# Design review: a 69-residue minibinder against CymR

The target is CymR, a helix-turn-helix transcriptional regulator from an unclassified member of the Actinomycetota. The sequence used here may be only one domain of it.

Target sequence: MKLSTRSRYGTRLIFELALKFGKGPIYLKDISKSGDISLKYLGQLIIPLRAAGIVKSSRGARGGYYLARNPKSIKLSEIINILEGPINIVGCIQKPDTCNKNKSCTARFFWKKVNDIFYKSLEDITMQDMLNRYNHLNS

Starting binder sequence: HKPPDERLADYFAKFVDFIENNKEQFTEKDLKQLVKAGKSLKDYLLDIMKDEEDKRKVRRAYKRLKKLV

Structure prediction before any mutation:
């Protein structure tokens, strides 16, 4: 399992688009400035997010990007799954020689529980929750 | 509904609590992997969170996690 810089910057990218939801497309250059993310890296992040259907682009050479769905329908876990793949922190169960029979069921229980708690935090929060908190703090 | 930063901090503390309370069920290698996972989650949460008190809760919980190894 990894929550790499892809996840941090990908979440920033989606948050910047969410701030302007319903207000038209935004150029990557503007997102780069407001989100403090290199333009090159944004170009890499936008590809899988667009392919997954969470972000849309305007046609043409001067196009921008916008969210395809309302921020209230976008979970943090969804962004991470698109960018990192399924979250799995189970180590010993993936290597048969490192798990014995007596511990395989018990170890899997504790690792699964840890993984579920970890993932639950990301599944419970939407991008709209983040917007509402941002707007509250800046009002 | 609790604010999102409070919920994120609570989930992270629960993650650490569970590991701490069950540390005997994990090898030293497992605990090192859990600390690495906890660090990556901490860094992610601190990047997206705004509330400084909730950030401090996350940092304190991570310090508890690091002490397990």
């Amino acid at each position: 399992m990894k929550l790499s810089t892809r996840s941090r910057y990908g979440t920033r990218l989606i948050f910047e688009l969410a701030l302007k939801f319903g207000k038209g497309p935004i150029y990557l250059k503007d997102i780069s400035k407001s989100g403090d993310i290199s333009l090159k890296y944004l170009g890499q992040l936008i590809i899988p997010l667009r392919a997954a259907g969470i972000v849309k682009s305007s046609r043409g050479a001067r196009g921008g990007y916008y969210l395809a769905r309302n921020p209230k329908s976008i979970k943090l876990s969804e962004i991470i799954n698109i960018l990192e793949g399924p979250i799995n922190i189970v180590g010993c169960i993936q290597k048969p020689d490192t798990c014995n029979k007596n511990k395989s069921c018990t170890a899997r229980f504790f690792w699964k529980k840890v993984n579920d708690i970890f993932y639950k935090s990301l599944e419970d929060i939407t991008m709209q929750d983040m917007l509402n908190r941002y707007n509250h703090l800046n009002s | 509904h609790k604010p999102p930063d409070e919920r994120l901090a609570d989930y992270f503390a629960k993650f650490v609590d569970f590991i701490e309370n069950n540390k005997e069920q994990f090898t030293e290698k497992d605990l090192k992997q859990l600390v690495k996972a906890g660090k990556s989650l901490k860094d992610y949460l601190l990047d997206i969170m705004k509330d400084e008190e909730d950030k401090r809760k996350v940092r304190r919980a991570y310090k508890r996690l690091k002490k397990l190894v």

Every structure below is a model and every outcome is computed from such models; nothing has been measured, so whether any of these designs really binds is unknown.

## The site

The binder is a small helical protein, and helices 1 and 2 make most of its contacts. The target offers them three kinds of surface. One is nonpolar and aromatic: F110, W111, V114, I117 and F118 on one side, I125 and M130 on another, and L3 and I80 near the start of helix 2. One is positively charged: R8, R12, K120 and R133. The last is a small acidic spot, D124 and D129.

The starting design meets these with matching chemistry. Binder R7 pairs with target D124 and D129, binder D5 with target R133, and binder D47 with target R12. Binder F15, F18 and F26 lie along the aromatic stretch. Binder Y11 and Y44 each combine ring contacts with a hydrogen bond, to target D124 and T11 respectively.

Each candidate below is one or more swaps made on the working design, meaning the best one so far.

## P4F and D54L

P4 sits at the beginning of helix 1, against target I125, D129, M130 and R133. D54, in helix 3, has no lasting contact with the target.

Predicted affinity is higher, and both swaps carry forward. F4 meets the same four target residues, L54 grazes target R133, and neighboring P3 now rests against R133 as well. A likely reason is the larger nonpolar surface that phenylalanine offers I125 and M130, but the two swaps arrive together and their shares can't be separated.

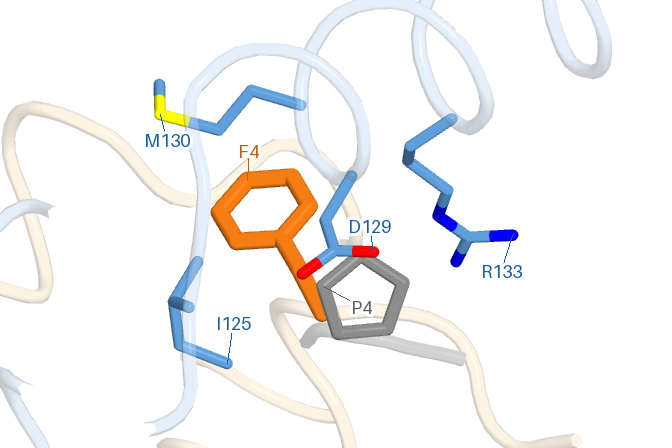
Close-up of P4F with target residues I125, D129, M130 and R133; the old side chain is gray, the new one orange and the target blue. Here and below, any dashes link polar atoms that lie close in one sampled model; a bond that most other predictions lack is treated as absent in the text.

## L8F, F15S and A37K

All three positions face nonpolar target residues: L8 touches S121 and I125, F15 touches V114, and A37 touches I89.

Predicted affinity is far lower, so the working design stands. F8 actually gains contacts, with target L76 and L122. K37 stays by I89, hydrogen-bonds to its backbone and reaches W111. S15, however, makes only light contact with F110, V114 and I117, and binder R7 loses its salt bridge to D124. Losing a large nonpolar side chain at 15 is a plausible cause, though this trio doesn't isolate it.

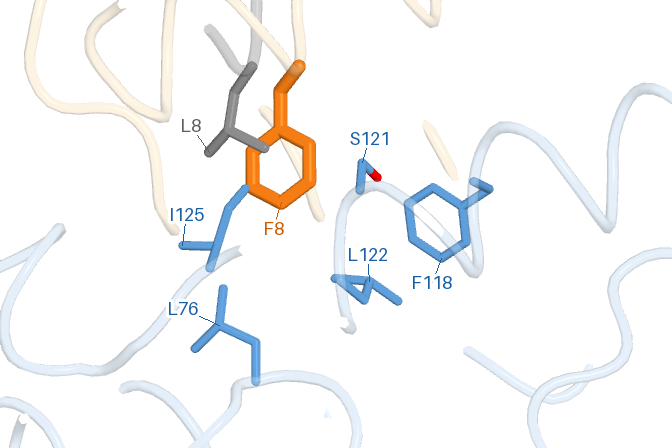
Close-up of L8F with target residues L76, F118, S121, L122 and I125.

## F4A, F15W and Q33E

F4 covers target I125, D129, M130 and R133. F15 lies against V114, and Q33, in helix 2, has only a marginal contact with W111.

Predicted affinity is essentially unchanged, and the working design is kept. A4 retains only D129. W15 gains I117 and F118 and hydrogen-bonds to the backbone of V114, while E33 has no lasting contact. The larger aromatic at 15 may be making up for what is lost at 4, but with three swaps at once that is only a guess.

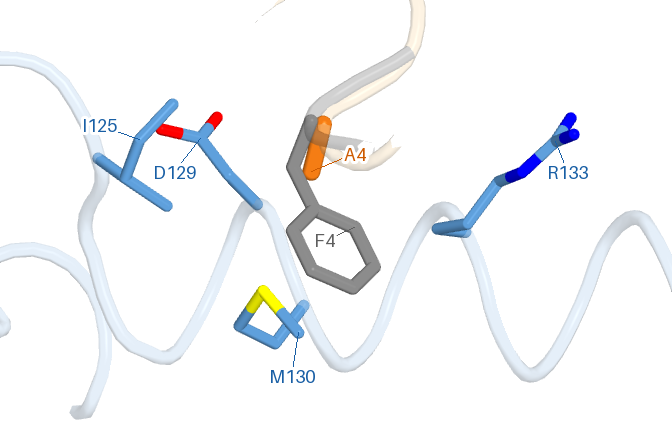
Close-up of F4A with target residues I125, D129, M130 and R133.

## S40K

S40, in helix 2, uses its side chain to hydrogen-bond to the backbone of target L3.

Predicted affinity holds level, and serine stays. K40 hydrogen-bonds to the backbone of target M1 instead and lies against that residue. One polar contact seems to stand in for another, which would fit the flat result.

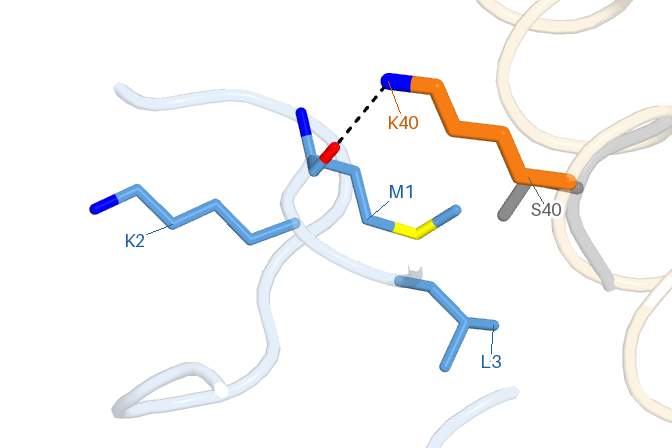
Close-up of S40K with target residues M1, K2 and L3.

## K14E

K14, in helix 1, has only a slight contact with target I117. The swap reverses its charge.

Predicted affinity shows no real difference, and lysine stays. E14 sits against I117 somewhat more firmly. Neither side chain finds a charged partner, which may be why the reversal matters so little.

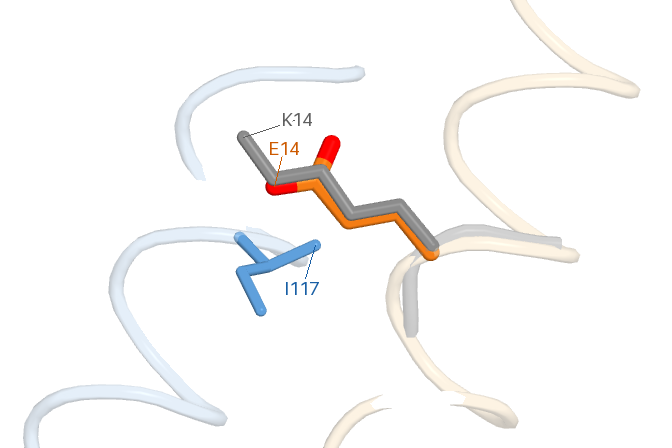
Close-up of K14E with target residue I117.

## F4E, F15W and D47E

F4 again covers I125, D129, M130 and R133, and F15 touches V114. D47, in helix 2, touches target R8 and forms a salt bridge with R12.

Predicted affinity is far lower, and none of the swaps is kept. E4 holds on to D129 and R133 but loses the nonpolar I125 and M130. W15 makes broad contacts, and E47 keeps both arginines, salt bridge included. Suspicion falls on E4, which places a negative charge beside the target's own D129, yet no candidate tests it alone.

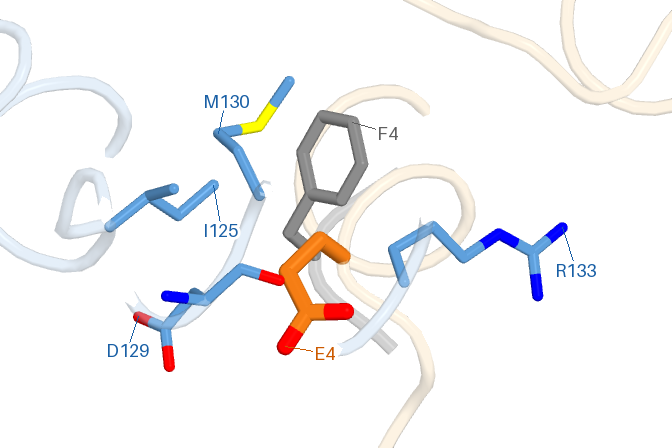
Close-up of F4E with target residues I125, D129, M130 and R133.

## P3Q, F26M and D47G

P3, just before helix 1, rests against target R133. F26, in the loop between helices 1 and 2, touches F110 and W111. D47 touches R8 and pairs with R12.

Predicted affinity drops a long way, and the working design is unchanged. Q3 and M26 have no lasting target contact, and G47 only grazes R8. Binder R7 also loses its salt bridge to D124. The design gives up an aromatic contact and a charge pair together, either of which could weaken the modelled interface; their shares remain unknown.

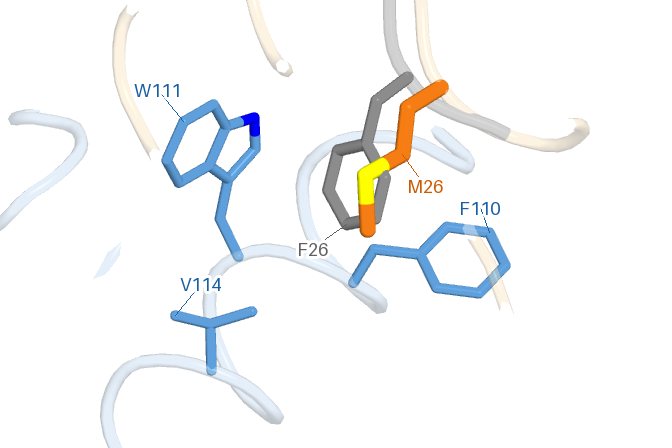
Close-up of F26M with target residues F110, W111 and V114.

## P3D and L54E

P3 rests against target R133, and L54 grazes the same arginine. Both swaps bring in acids.

Predicted affinity is lower, though not drastically, and neither acid is kept. On charge alone, D3 and E54 might be expected to suit R133, but neither keeps a contact with it. Binder R7 loses its pairing with D124, while Y11 trades K120 for F118. The new charges apparently find no partner to repay the lost contacts.

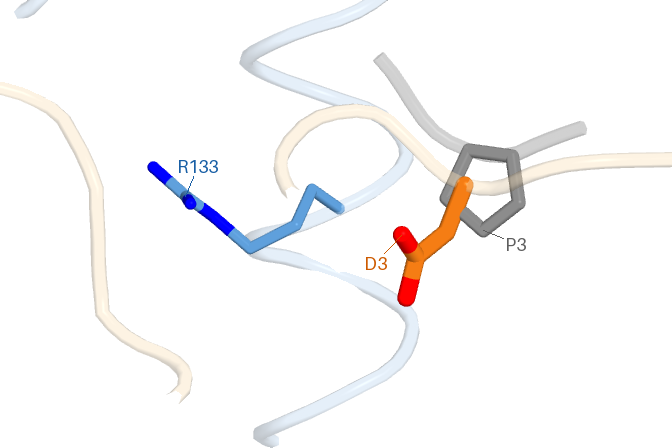
Close-up of P3D with target residue R133.

## Q25N, S40K and L41W

Q25, near the end of helix 1, touches target F110. S40 hydrogen-bonds to the backbone of L3. L41, in helix 2, touches L3 and F118.

Predicted affinity is higher, and all three swaps join the working design. N25 keeps F110, K40 shifts to the backbone of M1, and W41 stays on F118 but leaves L3. Elsewhere, binder D30 gains a hydrogen bond to W111. Since S40K alone changes nothing, the gain more likely comes from N25, W41 or the combination; a larger aromatic facing F118 is one plausible source.

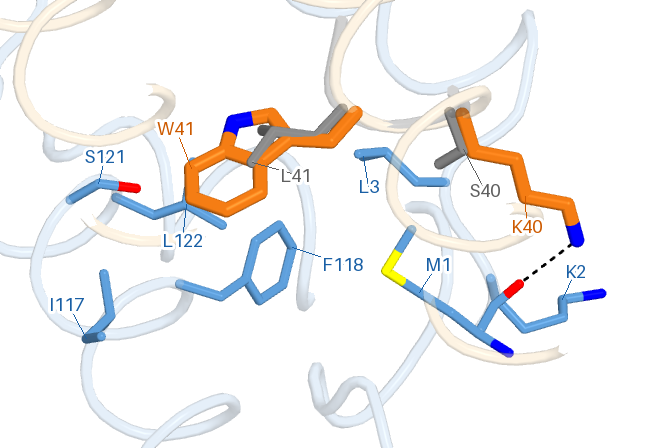
Close-up of L41W and S40K with target residues M1, K2, L3, I117, F118, S121 and L122.

## Y11A, N25K and Y44F

Y11, midway along helix 1, touches target K120, S121 and D124 and hydrogen-bonds to D124. N25 touches F110. Y44, in helix 2, touches L3, S7, R8 and I80 and hydrogen-bonds to T11.

Predicted affinity is lower, and the tyrosines and N25 remain. A11 reaches only S121. K25 keeps F110, and F44 keeps its neighbors and adds L76 but has no hydrogen bond to T11. Losing two tyrosine hydrogen bonds is a reasonable explanation, without saying which matters more.

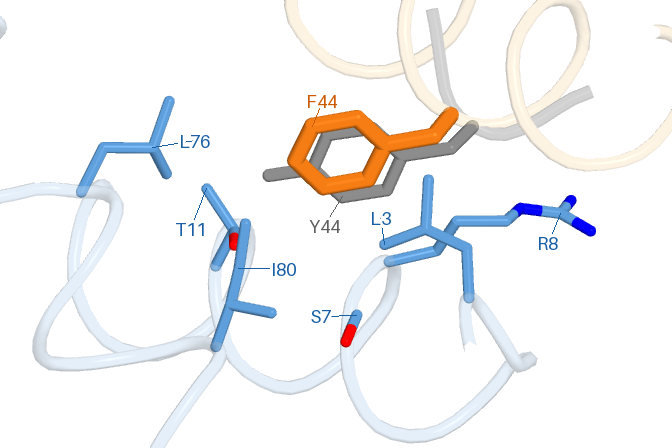
Close-up of Y44F with target residues L3, S7, R8, T11, L76 and I80.

## F15L, F18W and K40L

F15 touches target I89 and V114. F18, one turn further along helix 1, touches F110, K113, V114 and I117. K40 lies against M1 and hydrogen-bonds to its backbone.

Predicted affinity is far lower, so all three original residues stay. L15 finds V114, I117 and F118, W18 loses I117, and L40 has only a faint contact with L3. The changes in contact look modest beside the size of the drop, so they don't fully explain it.

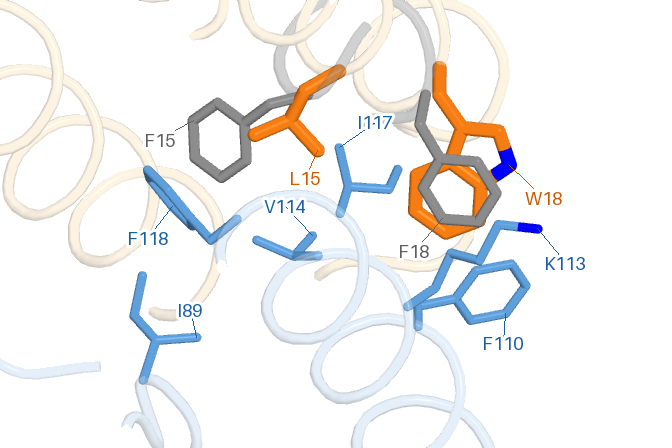
Close-up of F18W and F15L with target residues I89, F110, K113, V114, I117 and F118.

## Y11F and D30E

Y11 touches K120, S121 and D124, with a hydrogen bond to D124. D30, at the start of helix 2, touches W111 and hydrogen-bonds to it.

Predicted affinity falls steeply, and neither swap is kept. E30 retains both of its interactions with W111. F11 moves to F118 and S121, giving up K120 and D124. That makes the lost polar contacts at 11 the likelier cause, but not the whole story: the candidate with alanine there loses them too and falls less far.

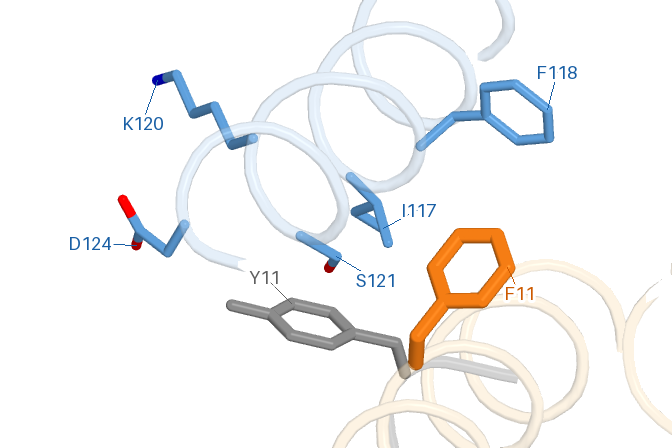
Close-up of Y11F with target residues I117, F118, K120, S121 and D124.

## R7W, N25K and Y44L

R7, in helix 1, touches target I125, forms a salt bridge with D129 and hydrogen-bonds to the backbone of D124. N25 touches F110. Y44 has its cluster of L3, S7, R8 and I80 plus the hydrogen bond to T11.

Predicted affinity is far lower, and the working design stands. The model doesn't settle on a reliable placement, so there are no new contacts to interpret. Tryptophan can't replace arginine's positive charge, nor leucine tyrosine's hydrogen bond; either loss could contribute.

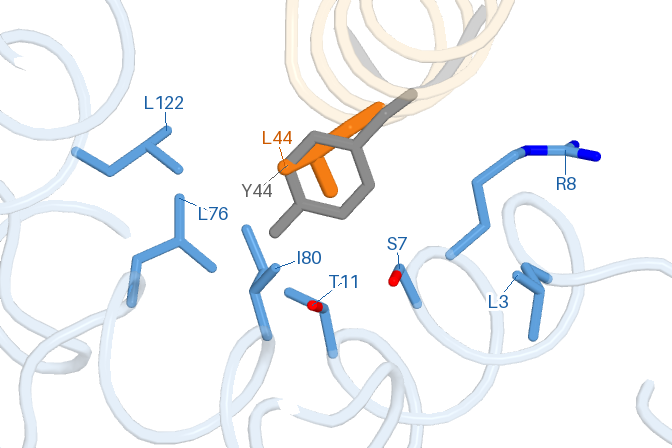
Close-up of Y44L with target residues L3, S7, R8, T11, L76, I80 and L122.

## K40S

K40 hydrogen-bonds to the backbone of target M1 and lies against it. This swap restores the starting residue while N25 and W41 remain.

Predicted affinity is about equal, and lysine stays. S40 returns to the backbone of L3. As in the earlier exchange, the two polar contacts appear interchangeable.

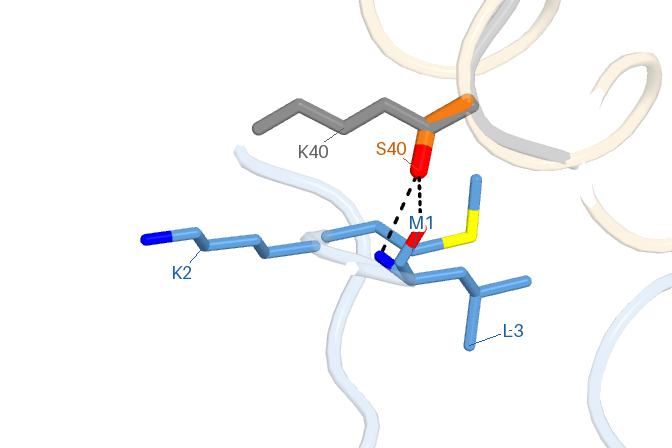
Close-up of K40S with target residues M1, K2 and L3.

## F15K and F26W

F15 touches target I89 and V114, and F26 touches F110 and W111.

Predicted affinity is far lower, and both phenylalanines remain. Again the model offers no dependable placement, so contacts can't be compared. K15 would put a charge among nonpolar neighbors, which makes it the likelier problem; W26 at least stays aromatic, but it isn't tested separately.

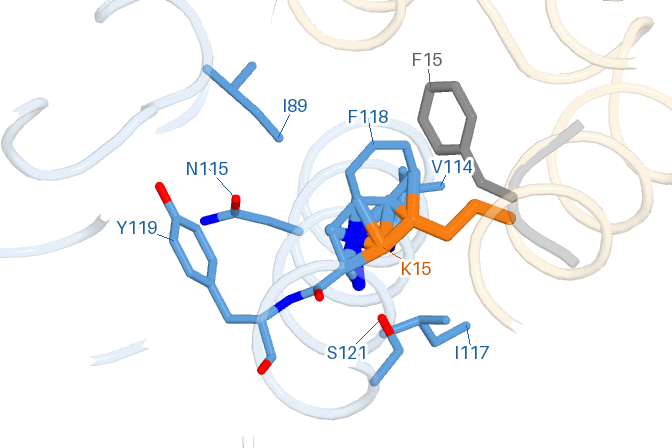
Close-up of F15K with target residues I89, V114, N115, I117, F118, Y119 and S121.

## L8H

L8, in helix 1, touches target I125 in the current working design.

Predicted affinity barely moves, and leucine stays. H8 keeps the contact with I125, which may be all this position has to provide.

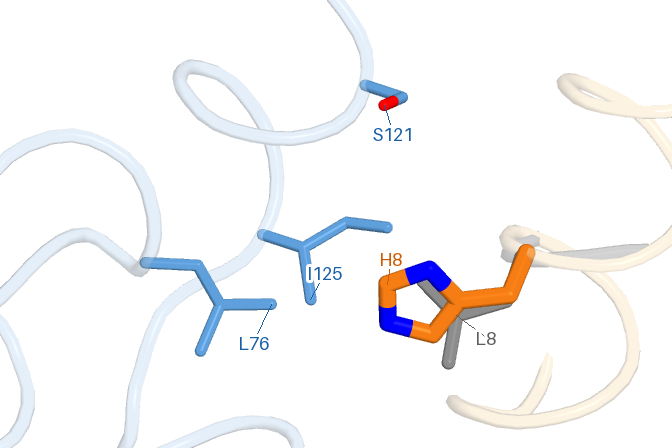
Close-up of L8H with target residues L76, S121 and I125.

## M49I

M49 lies in the loop after helix 2 and only grazes target R133.

Predicted affinity is higher, and the swap carries forward. I49 itself has no lasting target contact. Elsewhere, binder P3 and D5 now rest against R133 and L8 regains S121, while I48 loses a backbone hydrogen bond to R133. Any benefit is probably indirect; the contacts don't explain it clearly.

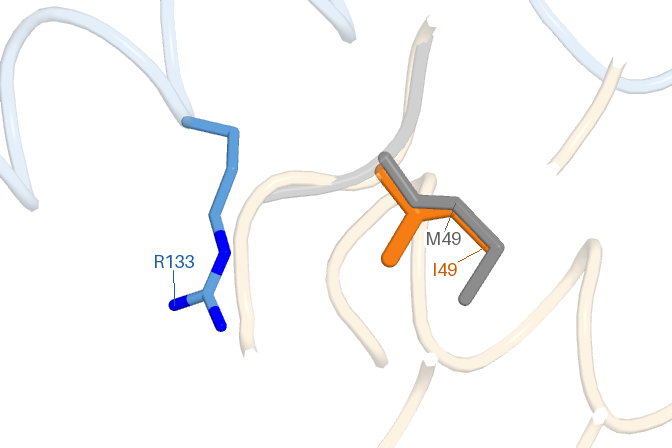
Close-up of M49I with target residue R133.

## Y11D, D30F and Q33F

Y11 touches K120, S121 and D124 and hydrogen-bonds to D124. D30 touches and hydrogen-bonds to W111, and Q33 also lies against W111.

Predicted affinity is far lower, and the working design is kept. F30 touches A107, F110 and W111, and F33 keeps W111. D11 retains only S121, and binder R7 loses its contacts with D124 and I125. An acid at 11, near the target's acidic D124, is a likely liability, though the trio doesn't prove it.

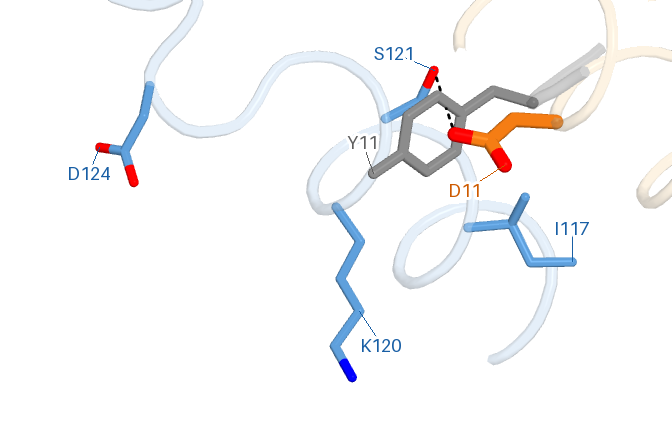
Close-up of Y11D with target residues I117, K120, S121 and D124.

## The resulting design

The best design overall carries P4F, Q25N, S40K, L41W, M49I and D54L. Its predicted affinity is far higher than that of the starting binder.

Final binder sequence: HKPFDERLADYFAKFVDFIENNKENFTEKDLKQLVKAGKKWKDYLLDIIKDEELKRKVRRAYKRLKKLV

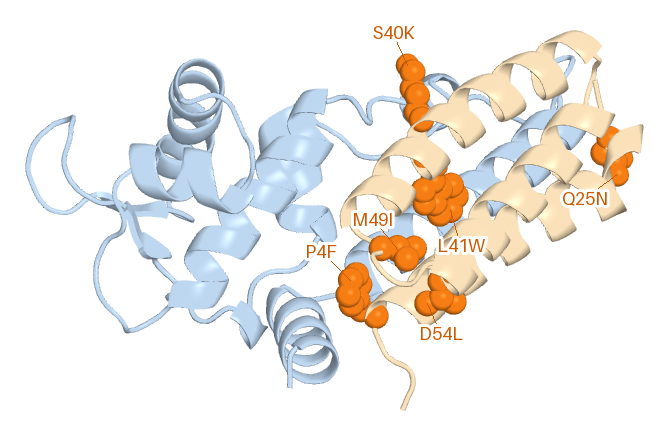
The whole final complex, with the target in pale blue, the binder in pale orange and the side chains that differ from the start as orange spheres.

## What this target wants from a binder

The predictions favor a binder whose helix 1 presents a nonpolar face to target V114, I117 and F110. Position 15 carries much of that load. Phenylalanine serves well and tryptophan appears in a candidate that holds level, whereas serine, leucine and lysine all appear in candidates that fall far. Phenylalanine at 18 and 26 also looks worth keeping, although its replacements are never tested alone.

At position 4, the predictions favor a nonpolar side chain against I125 and M130. Phenylalanine arrives with a gain, alanine may be tolerable when 15 is tryptophan, and glutamate is best avoided. Position 41 seems to suit tryptophan, facing F118, though that swap comes with others.

Polar contacts need the right partner. The predictions favor keeping arginine at 7 for D124 and D129, and aspartate at 47 for R8 and R12. Tyrosine looks best at 11 and 44, where it combines ring contacts with a hydrogen bond. Every candidate that replaces either tyrosine is predicted to bind less well, always with other swaps present. An acid at 11 seems especially unwise beside D124, and adding acids at 3 and 54 is no sure way to capture R133.

Some positions leave room. Single swaps suggest that 40 accepts serine or lysine, 8 leucine or histidine, and 14 either charge. Isoleucine at 49 is favored on its own evidence, even without a clear contact to explain it. The most useful next candidates would change 4, 11, 15 or 41 one at a time, since those lessons still rest on combined swaps.